# Nanobody design against a PRC-barrel domain-containing protein

Target, possibly a single domain of the protein: MTDFMADSRNDLIASDRVEGTDVYNREGEHLGKIDNFMVEKRSGQVRYAVLSFGGFLGIGNDHYPLPWSVLTYDTDKGGYVIDLDKDVLDNAPRYAADARPDYDEAYGRNVYQYYGVVYPW

Starting nanobody, numbered sequentially rather than by an antibody scheme: QVQLQESGGGLVQAGGSLRLSCAAAGRSISTYDMGWFRQAPGKEREFVGTMYSALGSTYYADSVKGRFIISRDNAKNTVYLQMNSLKPEDTAVYYCAAYKFSLSTLEEYYYWGQGTQVTVSS

Folding the sequences together gives this model.
Amino acid sequence: MTDFMADSRNDLIASDRVEGTDVYNREGEHLGKIDNFMVEKRSGQVRYAVLSFGGFLGIGNDHYPLPWSVLTYDTDKGGYVIDLDKDVLDNAPRYAADARPDYDEAYGRNVYQYYGVVYPW
Amino acid sequence: QVQLQESGGGLVQAGGSLRLSCAAAGRSISTYDMGWFRQAPGKEREFVGTMYSALGSTYYADSVKGRFIISRDNAKNTVYLQMNSLKPEDTAVYYCAAYKFSLSTLEEYYYWGQGTQVTVSS
Repeated sequence: MTDFMADSRNDLIASDRVEGTDVYNREGEHLGKIDNFMVEKRSGQVRYAVLSFGGFLGIGNDHYPLPWSVLTYDTDKGGYVIDLDKDVLDNAPRYAADARPDYDEAYGRNVYQYYGVVYPW
Repeated sequence: QVQLQESGGGLVQAGGSLRLSCAAAGRSISTYDMGWFRQAPGKEREFVGTMYSALGSTYYADSVKGRFIISRDNAKNTVYLQMNSLKPEDTAVYYCAAYKFSLSTLEEYYYWGQGTQVTVSS
């Protein structure tokens, strides 16, 4: 593959490659998978990836809304790497998979503020 | 390192309300997911509900949804379970639990209280 294959496919990923993709930390440890992503209805912009990981005392699954910019795709692993310190997710905003909150402006500002990412709305 | 002590249990008539408290000592609960479980005589312990540490999202078992409300007061290091519209089937020992998973160590940290009896008469 040449360095100058600068077509739209080099900058794009199919949605089914995002959903169900494994997620790792910087040390290569498997954390969970992308359950889905939240797309702005009018613009088509992806605002969040939703990591599925854990659960309260092993009950259910927890969903972690992540700003897209904290993920980097790693072709060698075939998945995403969270470009964050290991303990950041320990206190991160999360919810039970069966009790998804409204992703309104107040929620979004709190999530983005936690990760130190500029809120785009 | 976290000691949990439930209180507020007792006898109440069906349709009544009761508020349980879970006071924590030893460490702040602000970073812990806090939850309630219950165990009726001869039955397995069952999940009642949880409040997540960040942003305070909650999740309830279907059997109590809409009747029970979890809240916390970080200044008092205390979690509450407000139980409304109580039914005889809510009779159980209620346990408070604190839970945290550390990605740094890949270990679970969990603590249980000793329980408080709630009895709902018909």

All structures and binding outcomes here are computed predictions, and none has been measured.

## Trial 1: Asp33 to Thr

The binder's Asp33, in CDR1, touches target Phe56 and forms a salt bridge with Arg94, though it also lies near the like-charged Asp62. Thr is computed to be strongly unfavorable, and the starting sequence remains the working design. No reliable binding pose emerges. The salt bridge, which neutral Thr cannot make, probably outweighs any repulsion from Asp62.

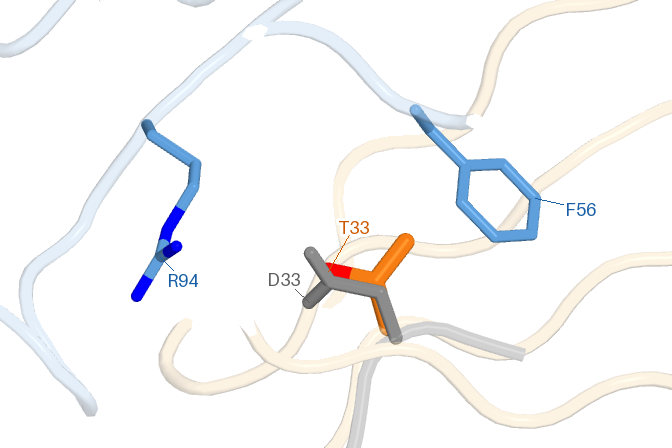
Asp33 to Thr beside target Phe56 and Arg94, with the old side chain gray, the new one orange and target residues blue. Only one of the repeated predictions is pictured each time, with dashes for its possible hydrogen bonds; the description keeps to bonds found in a majority of the models.

## Trial 2: Phe101 to Ile

In CDR3, Phe101 rests against Phe53 on a target strand. With Ile the modelled interface improves, and the edit joins the working design. Ile keeps the Phe53 contact, while binder Leu103 reaches target Leu31 and the backbones of Leu103 and Ser104 gain hydrogen bonds to target Asn25. The smaller hydrophobic side chain may let the loop settle closer.

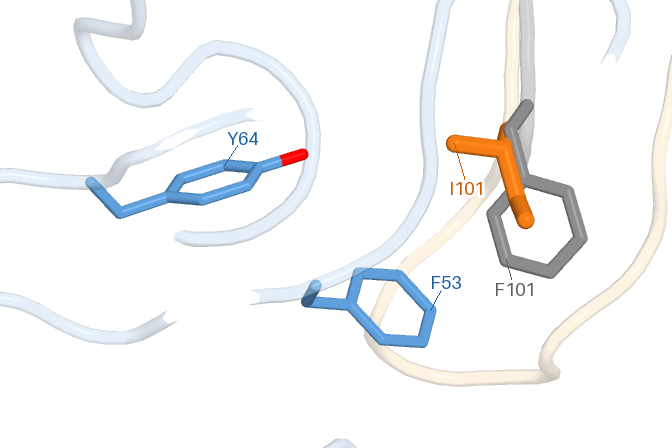
Phe101 to Ile, with target Phe53 and Tyr64.

## Trial 3: Leu55 to Gly

Leu55 of CDR2 lies against target Pro93 and the helix residues Tyr107 and Asn110. The Gly variant comes out far behind in the prediction and is dropped. It has no dependable pose, plausibly because Gly removes a hydrophobic anchor and loosens the loop.

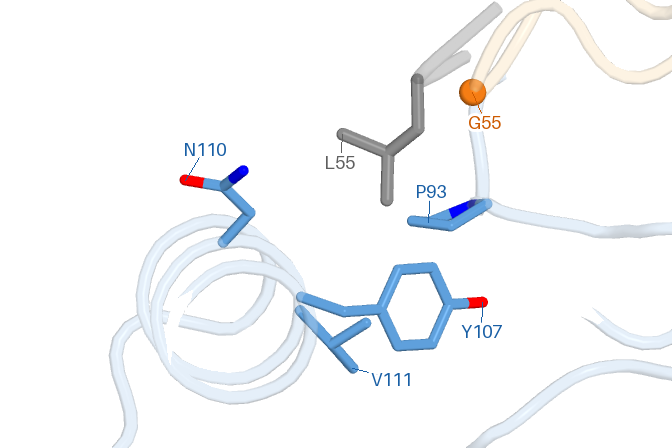
Leu55 to Gly, with target Pro93, Tyr107, Asn110 and Val111.

## Trial 4: Tyr99 to Asp

Tyr99 in CDR3 contacts Phe56 and Leu57 on a target loop. Predicted affinity is lower with Asp, so Tyr stays. Asp touches both residues and adds a hydrogen bond to the Leu57 backbone, but that may not repay the cost of burying a short, acidic side chain against nonpolar groups.

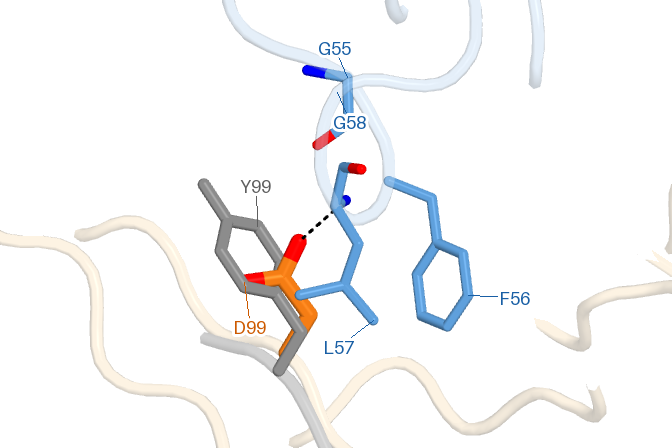
Tyr99 to Asp, with the target loop from Gly55 to Gly58.

## Trial 5: Tyr99 to Arg

The same Tyr99, against target Phe56 and Leu57, now becomes Arg. The prediction is essentially unchanged, and Tyr is retained. Arg keeps Phe56, loses Leu57 and forms a salt bridge with target Asp62, while approaching the positive Arg94. These changes and several shifts elsewhere seem to cancel. Unlike Asp, Arg offers a long aliphatic stem and finds an opposite charge.

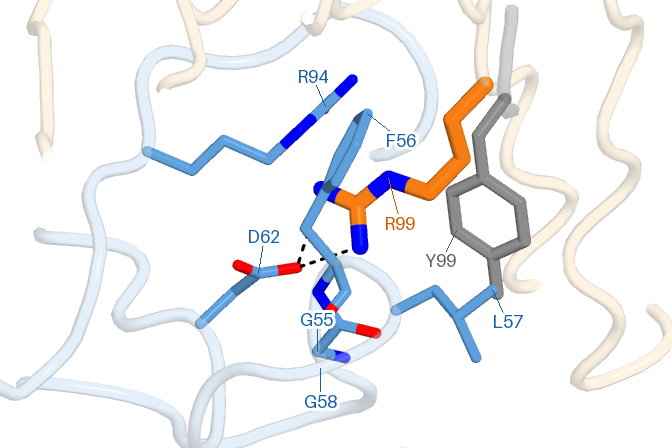
Tyr99 to Arg, with target Phe56, Leu57, Asp62 and Arg94.

## Trial 6: Gly35 to Tyr

Gly35, at the end of CDR1, only grazes target Phe56. With Tyr the variant comes out about level in the prediction and is not adopted. The new ring meets Phe56, as does binder Ala97, but binder Asp33, Phe47 and Thr50 lose their hold on it. The added bulk appears to trade one set of contacts for another.

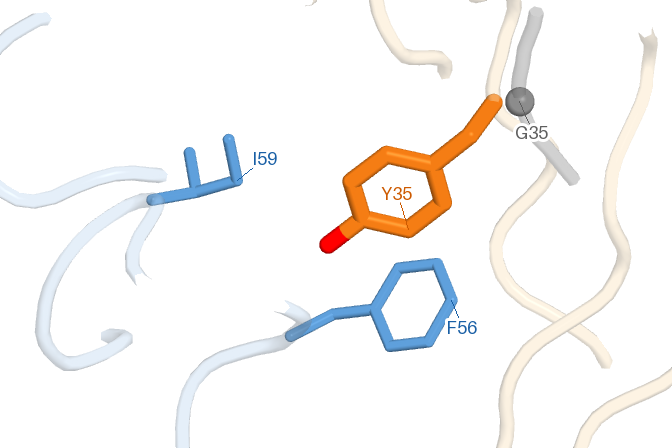
Gly35 to Tyr, with target Phe56 and Ile59.

## Trial 7: Leu106 to Asn

Leu106 in CDR3 leans on target Glu29 and Phe53. The Asn variant is predicted to bind more weakly and is set aside. Asn makes no lasting contact, and binder Leu103 loses its links to target Asn25, Leu31 and Tyr64. Leu106 probably helps seat that part of the loop.

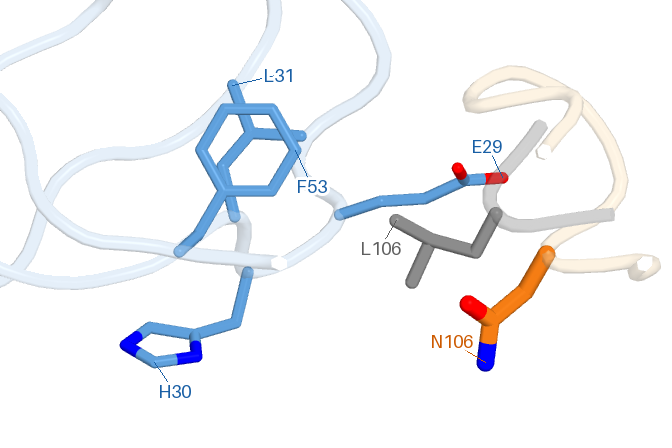
Leu106 to Asn, with target Glu29, His30, Leu31 and Phe53.

## Trial 8: Leu103 to Arg

Leu103 in CDR3 sits among target Leu31, Phe53, Tyr64 and Leu89, its backbone hydrogen-bonded to Asn25 and Asp90. The modelled interface deteriorates sharply with Arg, so Leu stays. Arg gains a hydrogen bond to Tyr64 but loses Leu31 and Asn25, and binder Ser102 and Ser104 give up their hydrogen bonds to the target. A long, charged side chain likely fits this hydrophobic pocket poorly and disturbs its polar rim.

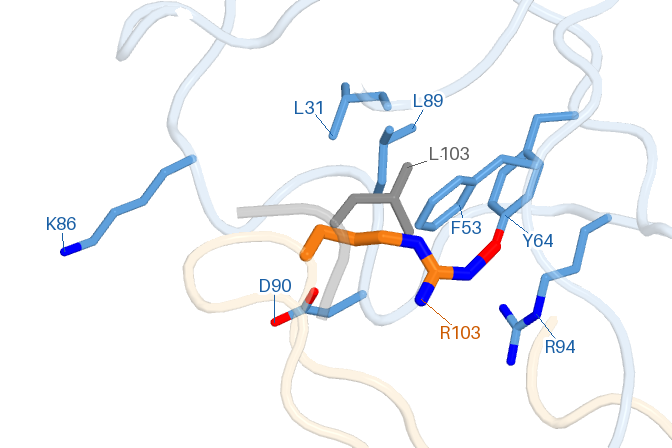
Leu103 to Arg, with target Leu31, Phe53, Tyr64, Leu89 and Asp90.

## Trial 9: Leu55 to Phe

Leu55, which touches target Pro93, Tyr107 and Asn110, is replaced by an aromatic residue. Phe is computed to be favorable and enters the working design alongside Ile101. It keeps those contacts and extends to Val111, although binder Thr31 loses touch with target Asn91. The broader ring probably covers the patch between loop and helix more fully.

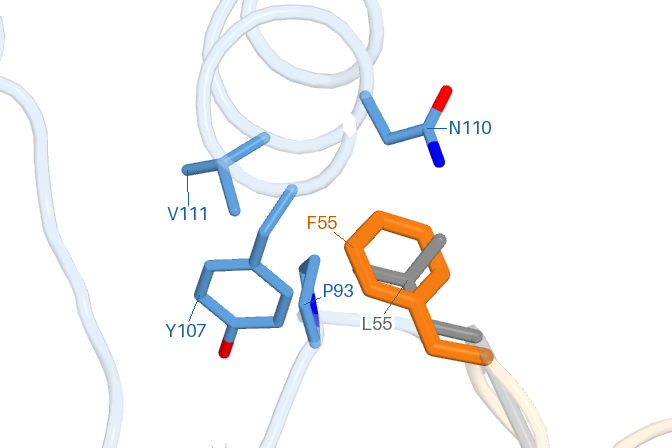
Leu55 to Phe, with target Pro93, Tyr107, Asn110 and Val111.

## Trial 10: Ser57 to Asn

In the working design, Ser57 of CDR2 touches target Tyr95. Asn comes out ahead in the prediction and is carried forward. It trades that contact for a hydrogen bond to the backbone of target Arg94, and binder Tyr52 gains one to the backbone of Ala96. Ser made the Arg94 bond in the starting model, so the longer amide may simply hold it more consistently.

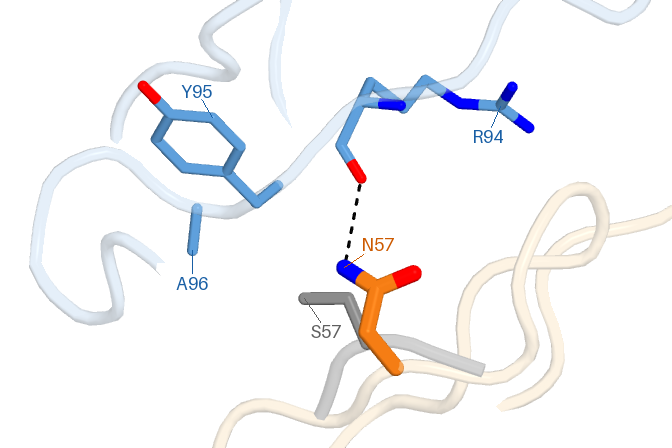
Ser57 to Asn, with target Arg94, Tyr95 and Ala96.

## Trial 11: Phe55 to Gly

The binder's Phe55 covers target Pro93, Tyr107, Asn110 and Val111. Predicted affinity is much lower with Gly, and Phe is kept. As in trial 3, no trustworthy pose is found, suggesting that Asn57 cannot make up for a missing anchor here.

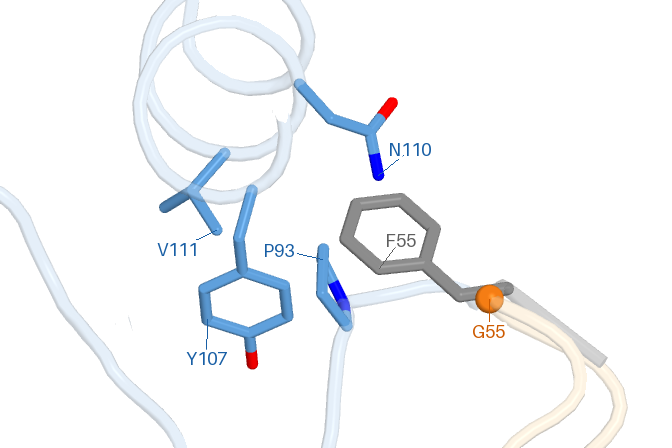
Phe55 to Gly, with target Pro93, Tyr107, Asn110 and Val111.

## Trial 12: Asn57 to Trp

The binder's Asn57 hydrogen-bonds to the backbone of target Arg94. Trp is computed to be highly unfavorable and is discarded. It spreads over target Arg94, Tyr95, Pro101 and Tyr107, but the hydrogen bond disappears and binder Phe55 loses Tyr107. Framework contacts with target Phe56 and Ile59 also thin out. Despite its own new contacts, the large ring seems to displace better ones.

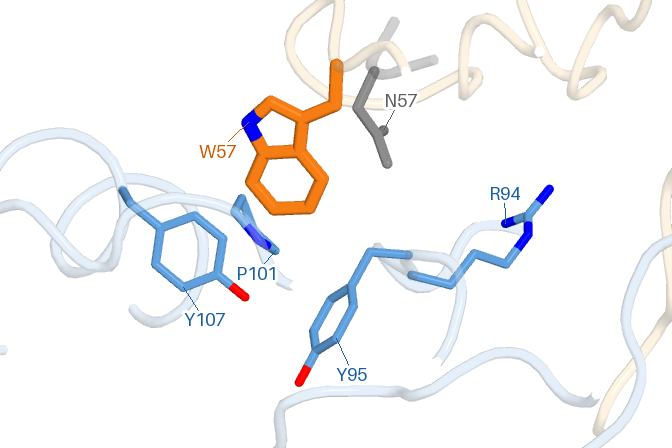
Asn57 to Trp, with target Arg94, Tyr95, Pro101 and Tyr107.

## Trial 13: Phe55 to Gln

Phe55, lying across target Pro93, Tyr107, Asn110 and Val111, gives way to a polar side chain. This variant is predicted to bind far more weakly, so Phe remains. Gln touches Pro93 and hydrogen-bonds to Asn110, but Tyr107 and Val111 are lost, and binder Ala54 leaves Pro93. Taken with Gly, Leu and Phe, this suggests that the position needs nonpolar bulk.

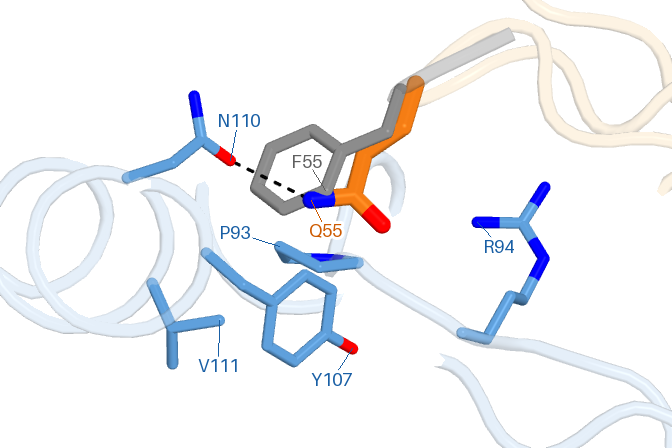
Phe55 to Gln, with target Pro93, Tyr107, Asn110 and Val111.

## Trial 14: Leu106 to Tyr

Here the binder's Leu106, against target Glu29 and Phe53, becomes aromatic. Tyr comes out behind in the prediction and is not kept. It hydrogen-bonds to the backbone of target His30 but abandons both original contacts. Since Asn loses them too, the fit of Leu probably matters more than size or polar bonding.

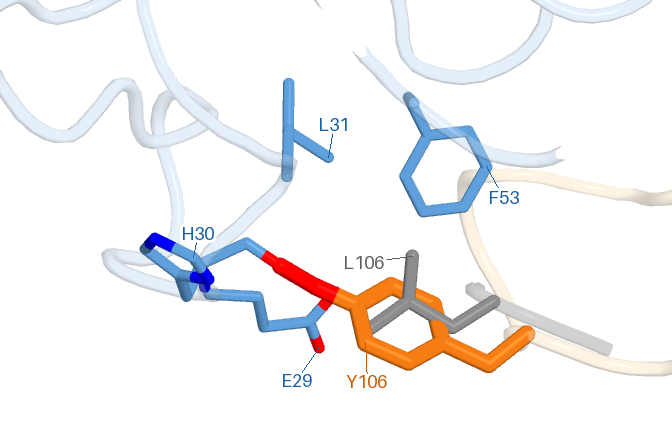
Leu106 to Tyr, with target Glu29, His30, Leu31 and Phe53.

## Trial 15: Tyr59 to Val

Tyr59 in CDR2 runs along target Ala96, Asp98 and Ala99 and hydrogen-bonds to Asp98. The modelled interface deteriorates with Val, leaving the working design unchanged. Val still touches the alanines but loses Asp98, presumably because it lacks both the reach and the hydroxyl of Tyr.

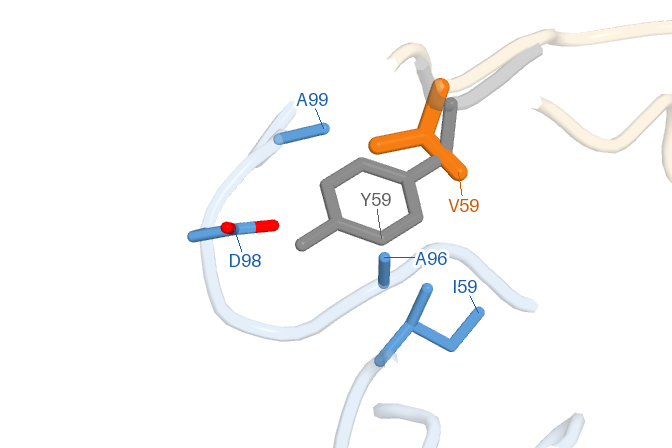
Tyr59 to Val, with target Ala96, Asp98 and Ala99.

## Trial 16: Gly35 to Leu

The binder's Gly35 has only glancing contact with target Phe56. Leu is computed to be unfavorable, and Gly stays. Leu reaches Phe56, but framework Phe47 loses it, and framework Phe37 loses target Leu57 and Ile59. Both Leu and Tyr seem to crowd space that the target loop uses, though the contacts do not fully explain why only Tyr breaks even.

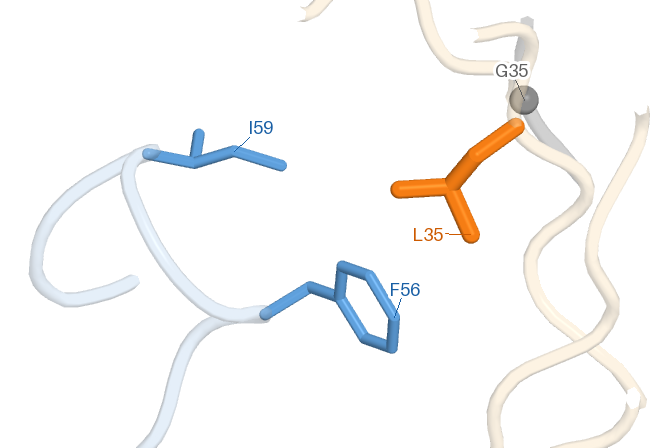
Gly35 to Leu, with target Phe56 and Ile59.

## Trial 17: Leu103 to Val

The binder's Leu103 fills the pocket of target Leu31, Phe53, Tyr64 and Leu89. Predicted affinity is lower with Val, so the edit is dropped. Val keeps the backbone hydrogen bonds and most contacts but no longer reaches Tyr64, and binder Ser102 loses its bond to target Asp90. It probably underfills the pocket, a milder mismatch than Arg.

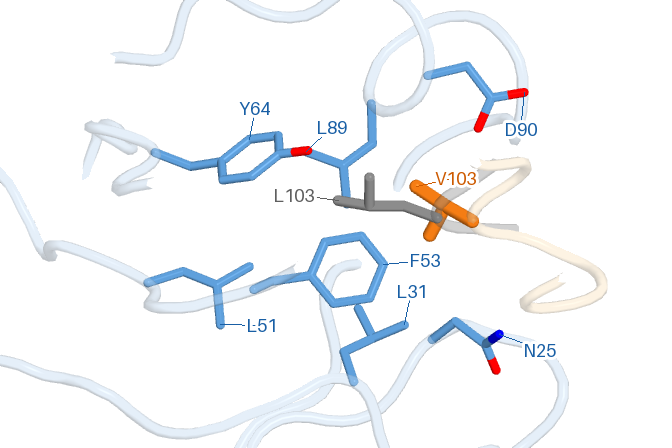
Leu103 to Val, with target Leu31, Phe53, Tyr64, Leu89 and Asp90.

## The final design

The best design carries Phe101 to Ile, Leu55 to Phe and Ser57 to Asn. It is predicted to bind much more tightly than the starting nanobody, with a confidently modelled interface.

Final sequence: QVQLQESGGGLVQAGGSLRLSCAAAGRSISTYDMGWFRQAPGKEREFVGTMYSAFGNTYYADSVKGRFIISRDNAKNTVYLQMNSLKPEDTAVYYCAAYKISLSTLEEYYYWGQGTQVTVSS

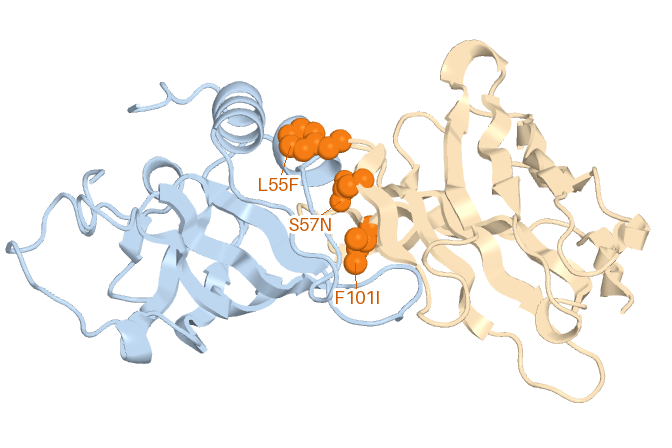
The whole final complex, with the target pale blue, the binder pale orange and the side chains that differ from the start as orange spheres.

## What the target wants

Along the target's Pro93 to Ala99 loop and the adjacent helix, the predictions favor a large hydrophobic residue at binder position 55, with Phe ahead of Leu. They also favor Asn57 bonding to the target backbone, Tyr59 reaching Asp98 and Asp33 pairing with Arg94. Binder Tyr52 and Ser53 add hydrogen bonds here but were not varied.

Around target Phe53, the predictions favor aliphatic side chains in CDR3: Ile101, Leu103 and Leu106, with hydrogen bonds to target Asn25 and Asp90 at the rim.

Target Phe56, Leu57 and Ile59 rest on an aromatic surface formed by binder Phe37, Phe47, Tyr99, Tyr110 and Trp112. Arg is tolerated at 99, and neither larger residue tried at 35 improves on Gly.

The predictions argue against Thr at 33, Leu at 35, Gly or Gln at 55, Trp at 57, Val at 59, Asp at 99, Arg or Val at 103, and Asn or Tyr at 106. On this target, they generally do not reward a new hydrogen bond that comes at the cost of hydrophobic fit.